Scientist: A single arginine stands out on this target's surface, a positive charge on a strand with greasy side chains close by. The target is a lipocalin-like protein from Acidovorax, and the binder is a nanobody. Numbering is sequential along each chain.
Target: MARALFLSIAALFLVAGCENADSLRIEETRSKLVGTWLRDDGTDGEKSLRLLYLGADGKFVDSISMSNSEGRIERTELSGEWSYDGKSLKRRFLQENGRQFSGGRMRYATFTLVSAETSEFVVNDNIVGREVRYRRTFEGAQK
Starting nanobody: QVQLQESGGGLVQAGGSLRLSCAASGNTFSIKNMGWYRQAPGKEREFVAAILFDGSTNYADSVKGRFTISRDNAKNTVYLQMNSLKPEDTAVYYCASLFNLYWGQGTQVTVSS
What does the site offer, and how far can we trust the answers?

Colleague: The arginine is Arg50. Near it on the target's strands lie Ile64, Met66, Leu78 and Phe93, with the acids Glu46, Glu74 and Glu96 around them and a loop through Asn126, Ile127 and Val128 at the side. So a binder meets grease, charge and exposed backbone together. As for trust, every structure and every outcome here is computed, and no laboratory binding measurement supports them. The starting nanobody doesn't even have a reliable predicted pose.

Scientist: The first substitution is in CDR3 of the binder, L98N. What does it do?

Colleague: Predicted affinity increases, so Asn98 is carried forward. Leu98 can't be placed reliably in the starting model, and Asn98 makes no lasting contact with the target. The gain therefore doesn't come from a visible new bond. One inference is that a polar side chain is more at ease than a greasy one where the target doesn't cover it.

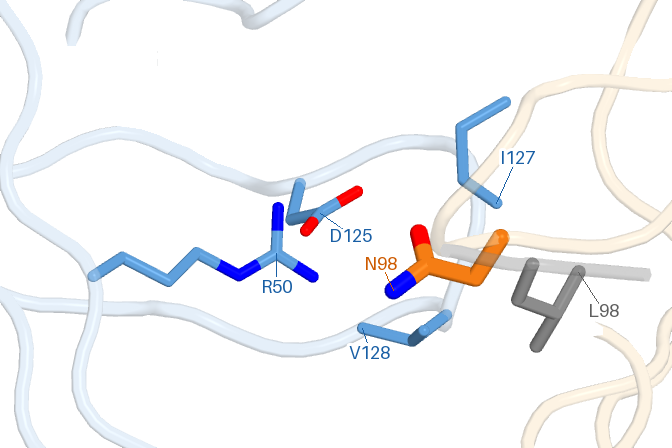
Close-up of L98N, with the old side chain in gray, the new one in orange and the target's Arg50, Asp125, Ile127 and Val128 in blue. Dashes in these pictures mark polar contacts in a single prediction; only those that persist from model to model count as bonds in the text.

Scientist: The next variant pairs F53V in CDR2 with N100Y in CDR3. How does it compare?

Colleague: Predicted affinity decreases sharply, and the best design so far keeps Phe53 and Asn100. There, the binder's Phe53 lies against the target's Asp41, Gly42, Glu46, Lys47 and Met66, while Asn100 has no steady contact. Val is much smaller than Phe and probably covers less of that patch. The variant's own pose is unreliable, though, and the two substitutions can't be separated.

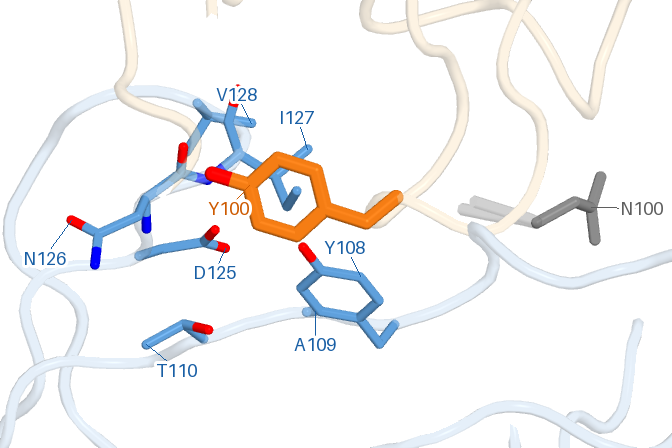
Close-up of N100Y, the variant laid onto the earlier design's pose, near the target's Tyr108, Ala109, Asn126, Ile127 and Val128.

Scientist: In CDR1, N33I puts a greasy side chain near the target's Val128. Does that help?

Colleague: No, it is predicted to destabilize the complex strongly, so Asn33 stays. Asn33 only grazes Val128, and the variant gives no trustworthy pose to compare. Grease beside valine sounds reasonable, but the contacts don't explain why it fails here.

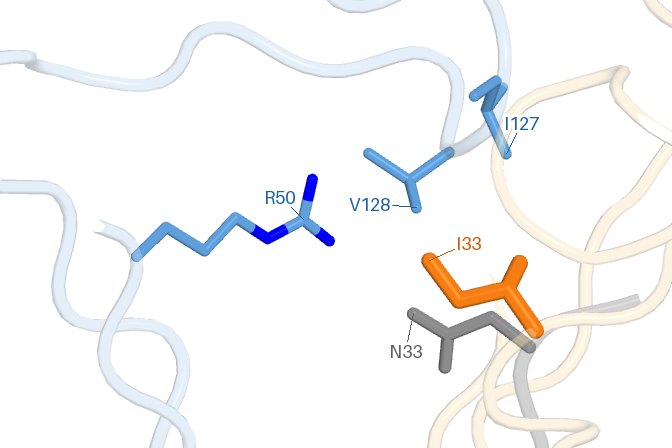
Close-up of N33I beside the target's Arg50, Ile127 and Val128.

Scientist: What about F53L, alone this time?

Colleague: Predicted affinity again drops a long way. This variant isolates position 53: even a fairly large greasy replacement is predicted to be costly. Leu has no aromatic ring, and my inference is that it can't cover the mixed patch from Asp41 to Met66 as Phe53 does.

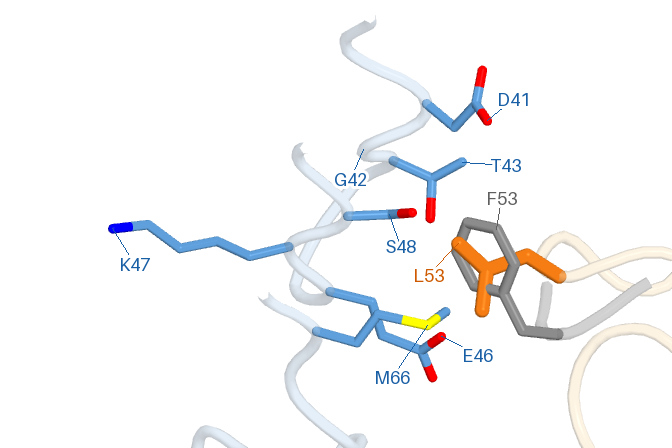
Close-up of F53L beside the target's Asp41, Gly42, Glu46, Lys47 and Met66.

Scientist: Now F29R in CDR1 together with Y102M in CDR3?

Colleague: That pair is predicted to destabilize the complex by a large margin, and neither is kept. In the best design so far, Phe29 packs against the target's Met66, Glu74 and Thr76. Tyr102 hydrogen-bonds to Glu96 and rests on Phe101. Met has no hydroxyl with which to replace that bond, which may be part of the cost, but the blame can't be divided.

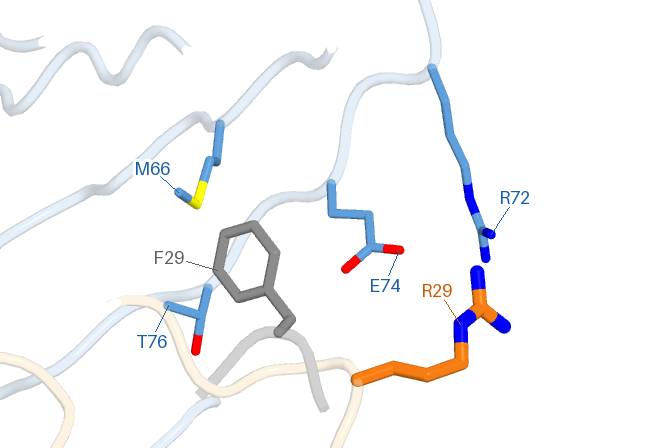
Close-up of F29R, the variant laid onto the earlier design's pose, near the target's Met66, Arg72, Glu74 and Thr76.

Scientist: And L52H in CDR2 with L101R in CDR3?

Colleague: Predicted affinity falls heavily. Before the change, Leu52 packs on the target's Val128 and Leu101 on its Phe93. Both replacements are more polar, and Arg brings a charge, so a likely reason is that they suit these greasy neighbors less well. Which one matters more is unknown.

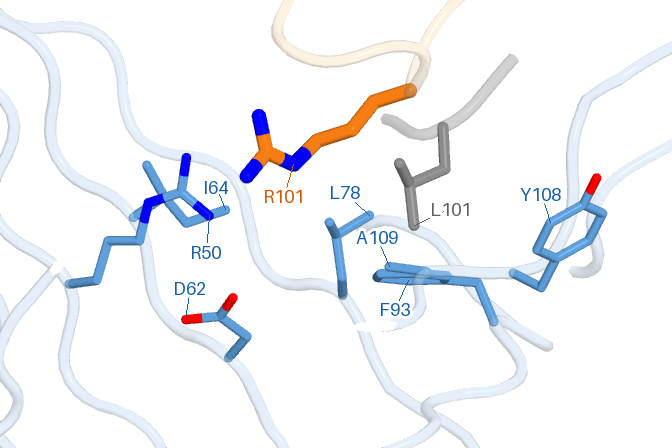
Close-up of L101R near the target's Arg50, Ile64, Leu78, Phe93 and Tyr108.

Scientist: Y102W keeps an aromatic ring at position 102. Is that enough?

Colleague: Apparently not: the variant is predicted to destabilize the complex strongly, so Tyr102 remains. Trp is bulkier and lacks tyrosine's hydroxyl, so it may not reproduce the hydrogen bond to the target's Glu96. With no dependable pose for the variant, that stays an inference.

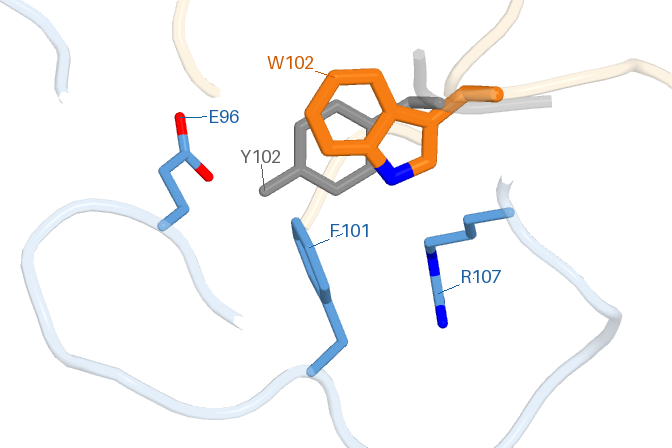
Close-up of Y102W beside the target's Glu96, Phe101 and Arg107.

Scientist: Then S30I, in CDR1?

Colleague: Another large decrease in predicted affinity. Ser30 makes only slight contact with the target's Glu96. A bulky, greasy Ile is a poor match for a charged acid, which may contribute, though so light a contact hardly accounts for so large a loss.

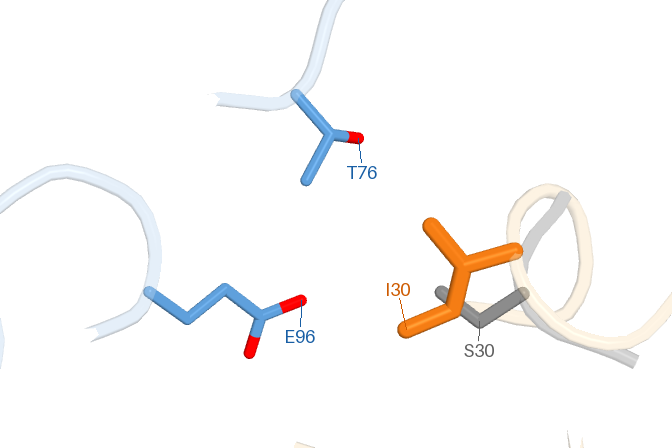
Close-up of S30I near the target's Thr76 and Glu96.

Scientist: F29Y merely adds a hydroxyl to the ring at position 29. What happens?

Colleague: Even this mild substitution is predicted to destabilize the complex severely. Phe29 is packed on Met66, Glu74 and Thr76 of the target, and the added polar group may disturb that packing. The contacts alone don't explain the size of the effect.

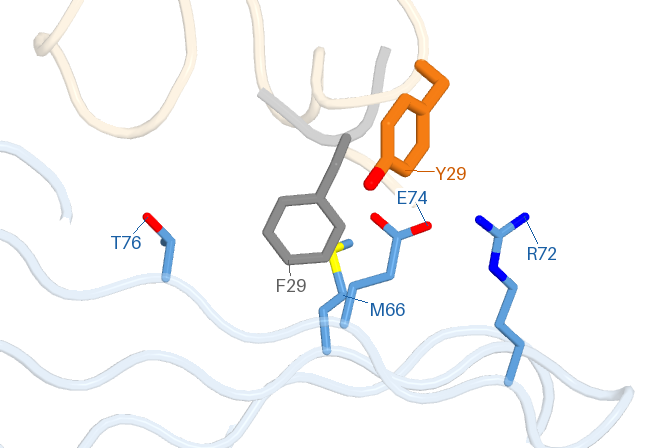
Close-up of F29Y, the variant laid onto the earlier design's pose, near the target's Met66, Arg72, Glu74 and Thr76.

Scientist: And F29P, at the same place?

Colleague: Predicted affinity decreases greatly here too, and Phe29 is retained. Pro is smaller and has no aromatic ring, so it probably can't fill the space Phe29 occupies against those three target residues.

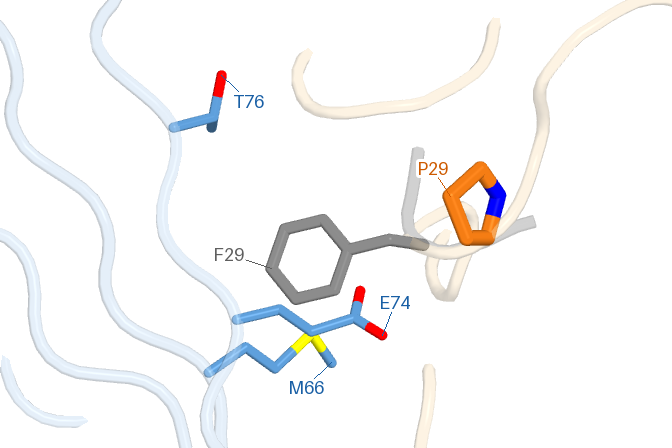
Close-up of F29P, the variant laid onto the earlier design's pose, near the target's Met66, Glu74 and Thr76.

Scientist: The next variant combines N33L with F53H. Where does it land?

Colleague: Far below the best design so far in predicted affinity. Asn33 has only its light touch on Val128 to lose, whereas Phe53 has a broad contact. His is smaller and more polar than Phe, so it may cover the target's Met66 less well. The pair doesn't show how much N33L adds to the damage.

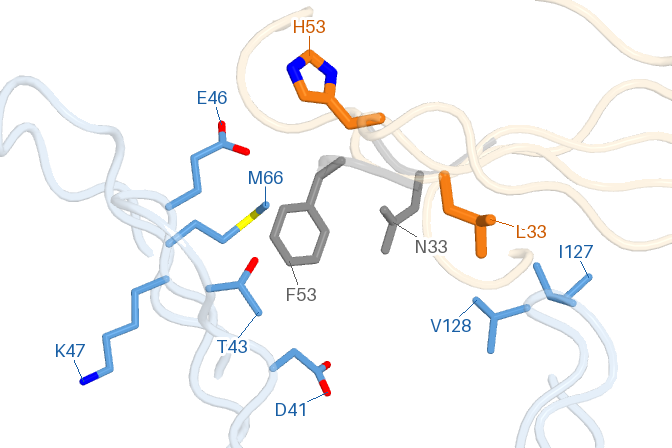
Close-up of F53H and N33L near the target's Asp41, Glu46, Lys47, Met66, Ile127 and Val128.

Scientist: N58H, in CDR2, swaps one polar side chain for another. Is it tolerated?

Colleague: It isn't; the substitution is predicted to destabilize the complex strongly. The side chain of Asn58 hydrogen-bonds to the backbone of the target's Val128. His can also form hydrogen bonds, but it is larger and differently shaped, so it may not fit the same spot.

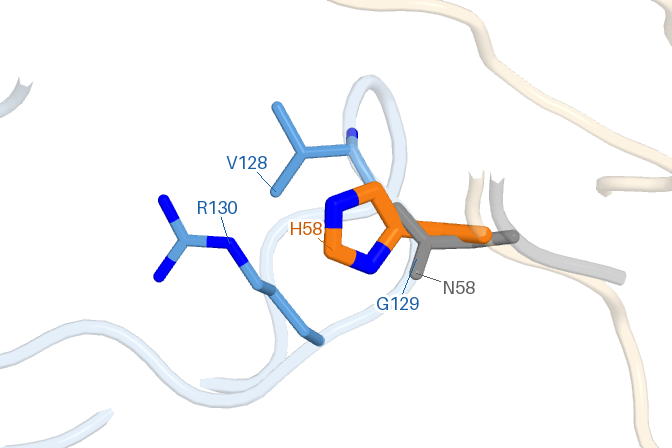
Close-up of N58H near the target's Val128, Gly129 and Arg130.

Scientist: What about F53Y in CDR2 with F99M in CDR3?

Colleague: Predicted affinity decreases by a wide margin, and both Phe residues stay. Phe53 has its usual patch, and Phe99 packs on the target's Arg50, Ile64 and Met66. Tyr adds a polar group and Met removes a ring; either could weaken the packing, and nothing here separates them.

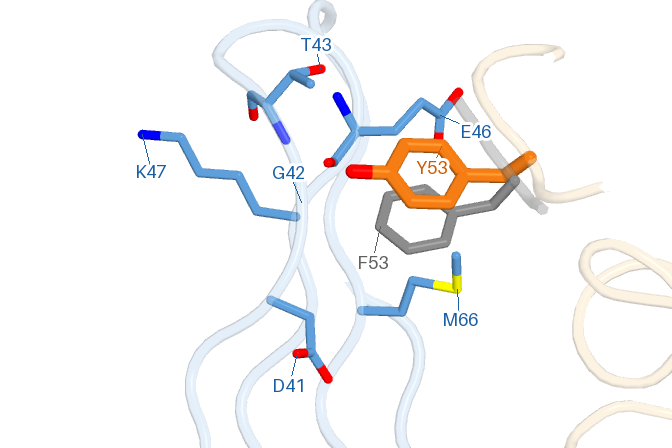
Close-up of F53Y, the variant laid onto the earlier design's pose, near the target's Asp41, Gly42, Glu46, Lys47 and Met66.

Scientist: Next come K32Y in CDR1 and N100G in CDR3, together.

Colleague: Predicted affinity increases greatly, and both substitutions are carried forward. Lys32 packs on the target's Met66; Tyr32 packs on Met66 and Glu74. Gly100 lightly touches Phe93, Met106, Arg107, Tyr108 and Ile127, where Asn100 had no steady contact. Elsewhere, the side chain of the binder's Arg45 gains hydrogen bonds to the backbone of Met106 and Tyr108, and Phe53 gives up Asp41 and Gly42 for Asn68. Perhaps an aromatic ring suits Met66 better while a tiny Gly lets CDR3 sit closer, but the two shares of the gain are unknown.

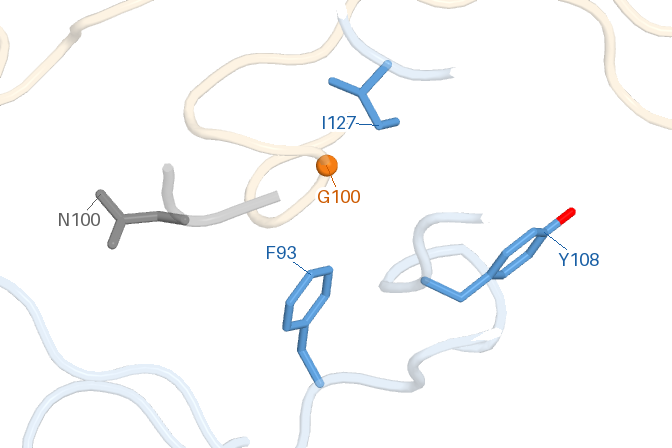
Close-up of N100G, the old binder laid onto the new pose, near the target's Phe93, Tyr108 and Ile127.

Scientist: On this new best design, F29Y comes up again. Same result?

Colleague: No, predicted affinity is essentially unchanged this time, and Phe29 stays. In the new pose Phe29 only grazes the target's Glu74, and Tyr29 has no steady contact. With so little packing at stake, a small change there plausibly matters less.

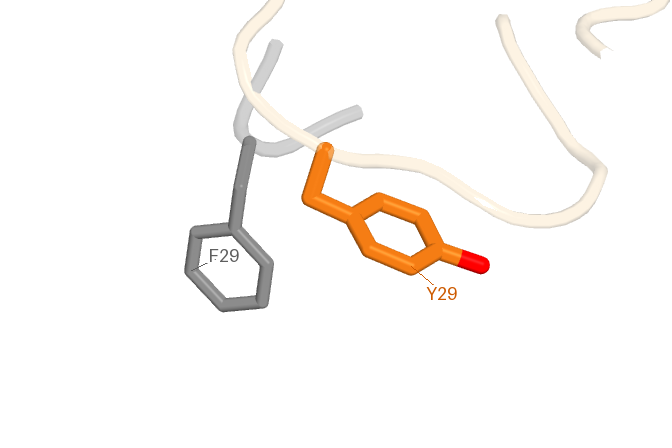
Close-up of F29Y, with no target residue close enough to be drawn.

Scientist: And F99D, which puts an acid near Arg50?

Colleague: It is predicted neither to stabilize nor to destabilize the complex noticeably, so Phe99 stays. Phe99 packs on Arg50, Ile64 and Leu78 of the target, while Asp99 forms a salt bridge with Arg50. The binder's Phe53 also trades Asn68 for Lys47. A likely reading is that the gain in charge pairing offsets the lost greasy packing.

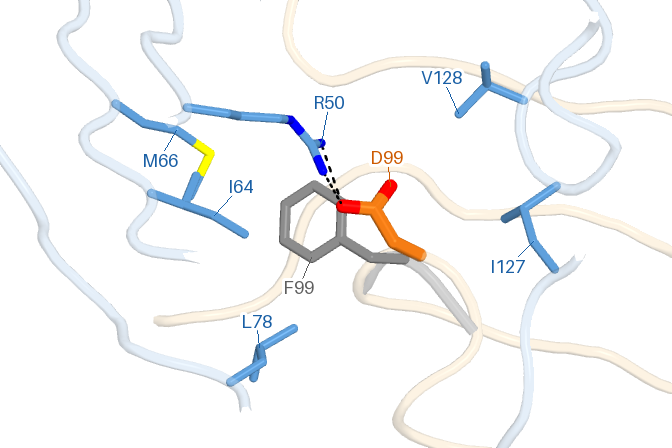
Close-up of F99D near the target's Arg50, Ile64, Met66, Leu78 and Val128.

Scientist: Which design stands at the end?

Colleague: The one carrying Tyr32, Asn98 and Gly100, with predicted affinity far above the start and a pose now predicted with confidence.
Final nanobody: QVQLQESGGGLVQAGGSLRLSCAASGNTFSIYNMGWYRQAPGKEREFVAAILFDGSTNYADSVKGRFTISRDNAKNTVYLQMNSLKPEDTAVYYCASNFGLYWGQGTQVTVSS

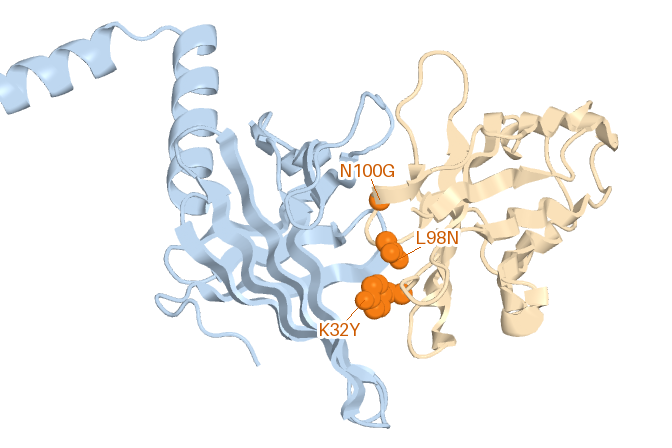
The whole final complex, with the target in pale blue, the binder in pale orange and the side chains that differ from the start as orange spheres.

Scientist: So what does this target want from a binder?

Colleague: The predictions favor these features:

At position 53, keep Phe against Glu46, Met66 and Asn68. Leu alone is predicted to be costly, and Val, His and Tyr fare badly in pairs, all before Tyr32 and Gly100 arrive.

Position 102 favors Tyr, which hydrogen-bonds to Glu96; Trp alone is predicted to do much worse. Position 58 favors Asn, whose side chain bonds to the backbone of Val128.

Greasy side chains suit positions 52 and 101, against Val128 and Phe93, though their polar replacements were only tried together. The framework helps too: Phe47 packs on Ile127 and Val128, and the side chains of Tyr37, Arg45 and Trp103 bond to the target's loop backbone.

Tyr32 with Gly100 is favored as a pair, with the credit unassigned. Position 99 accepts Phe or Asp, since Arg50 can be met by packing or by charge. Position 29 depends on context: sensitive in the earlier design, indifferent to Tyr in the final one.

Avoid greasy replacements at 30 and 33, even though the contacts don't fully explain the predicted losses, and don't leave a greasy residue at 98 without a partner on the target.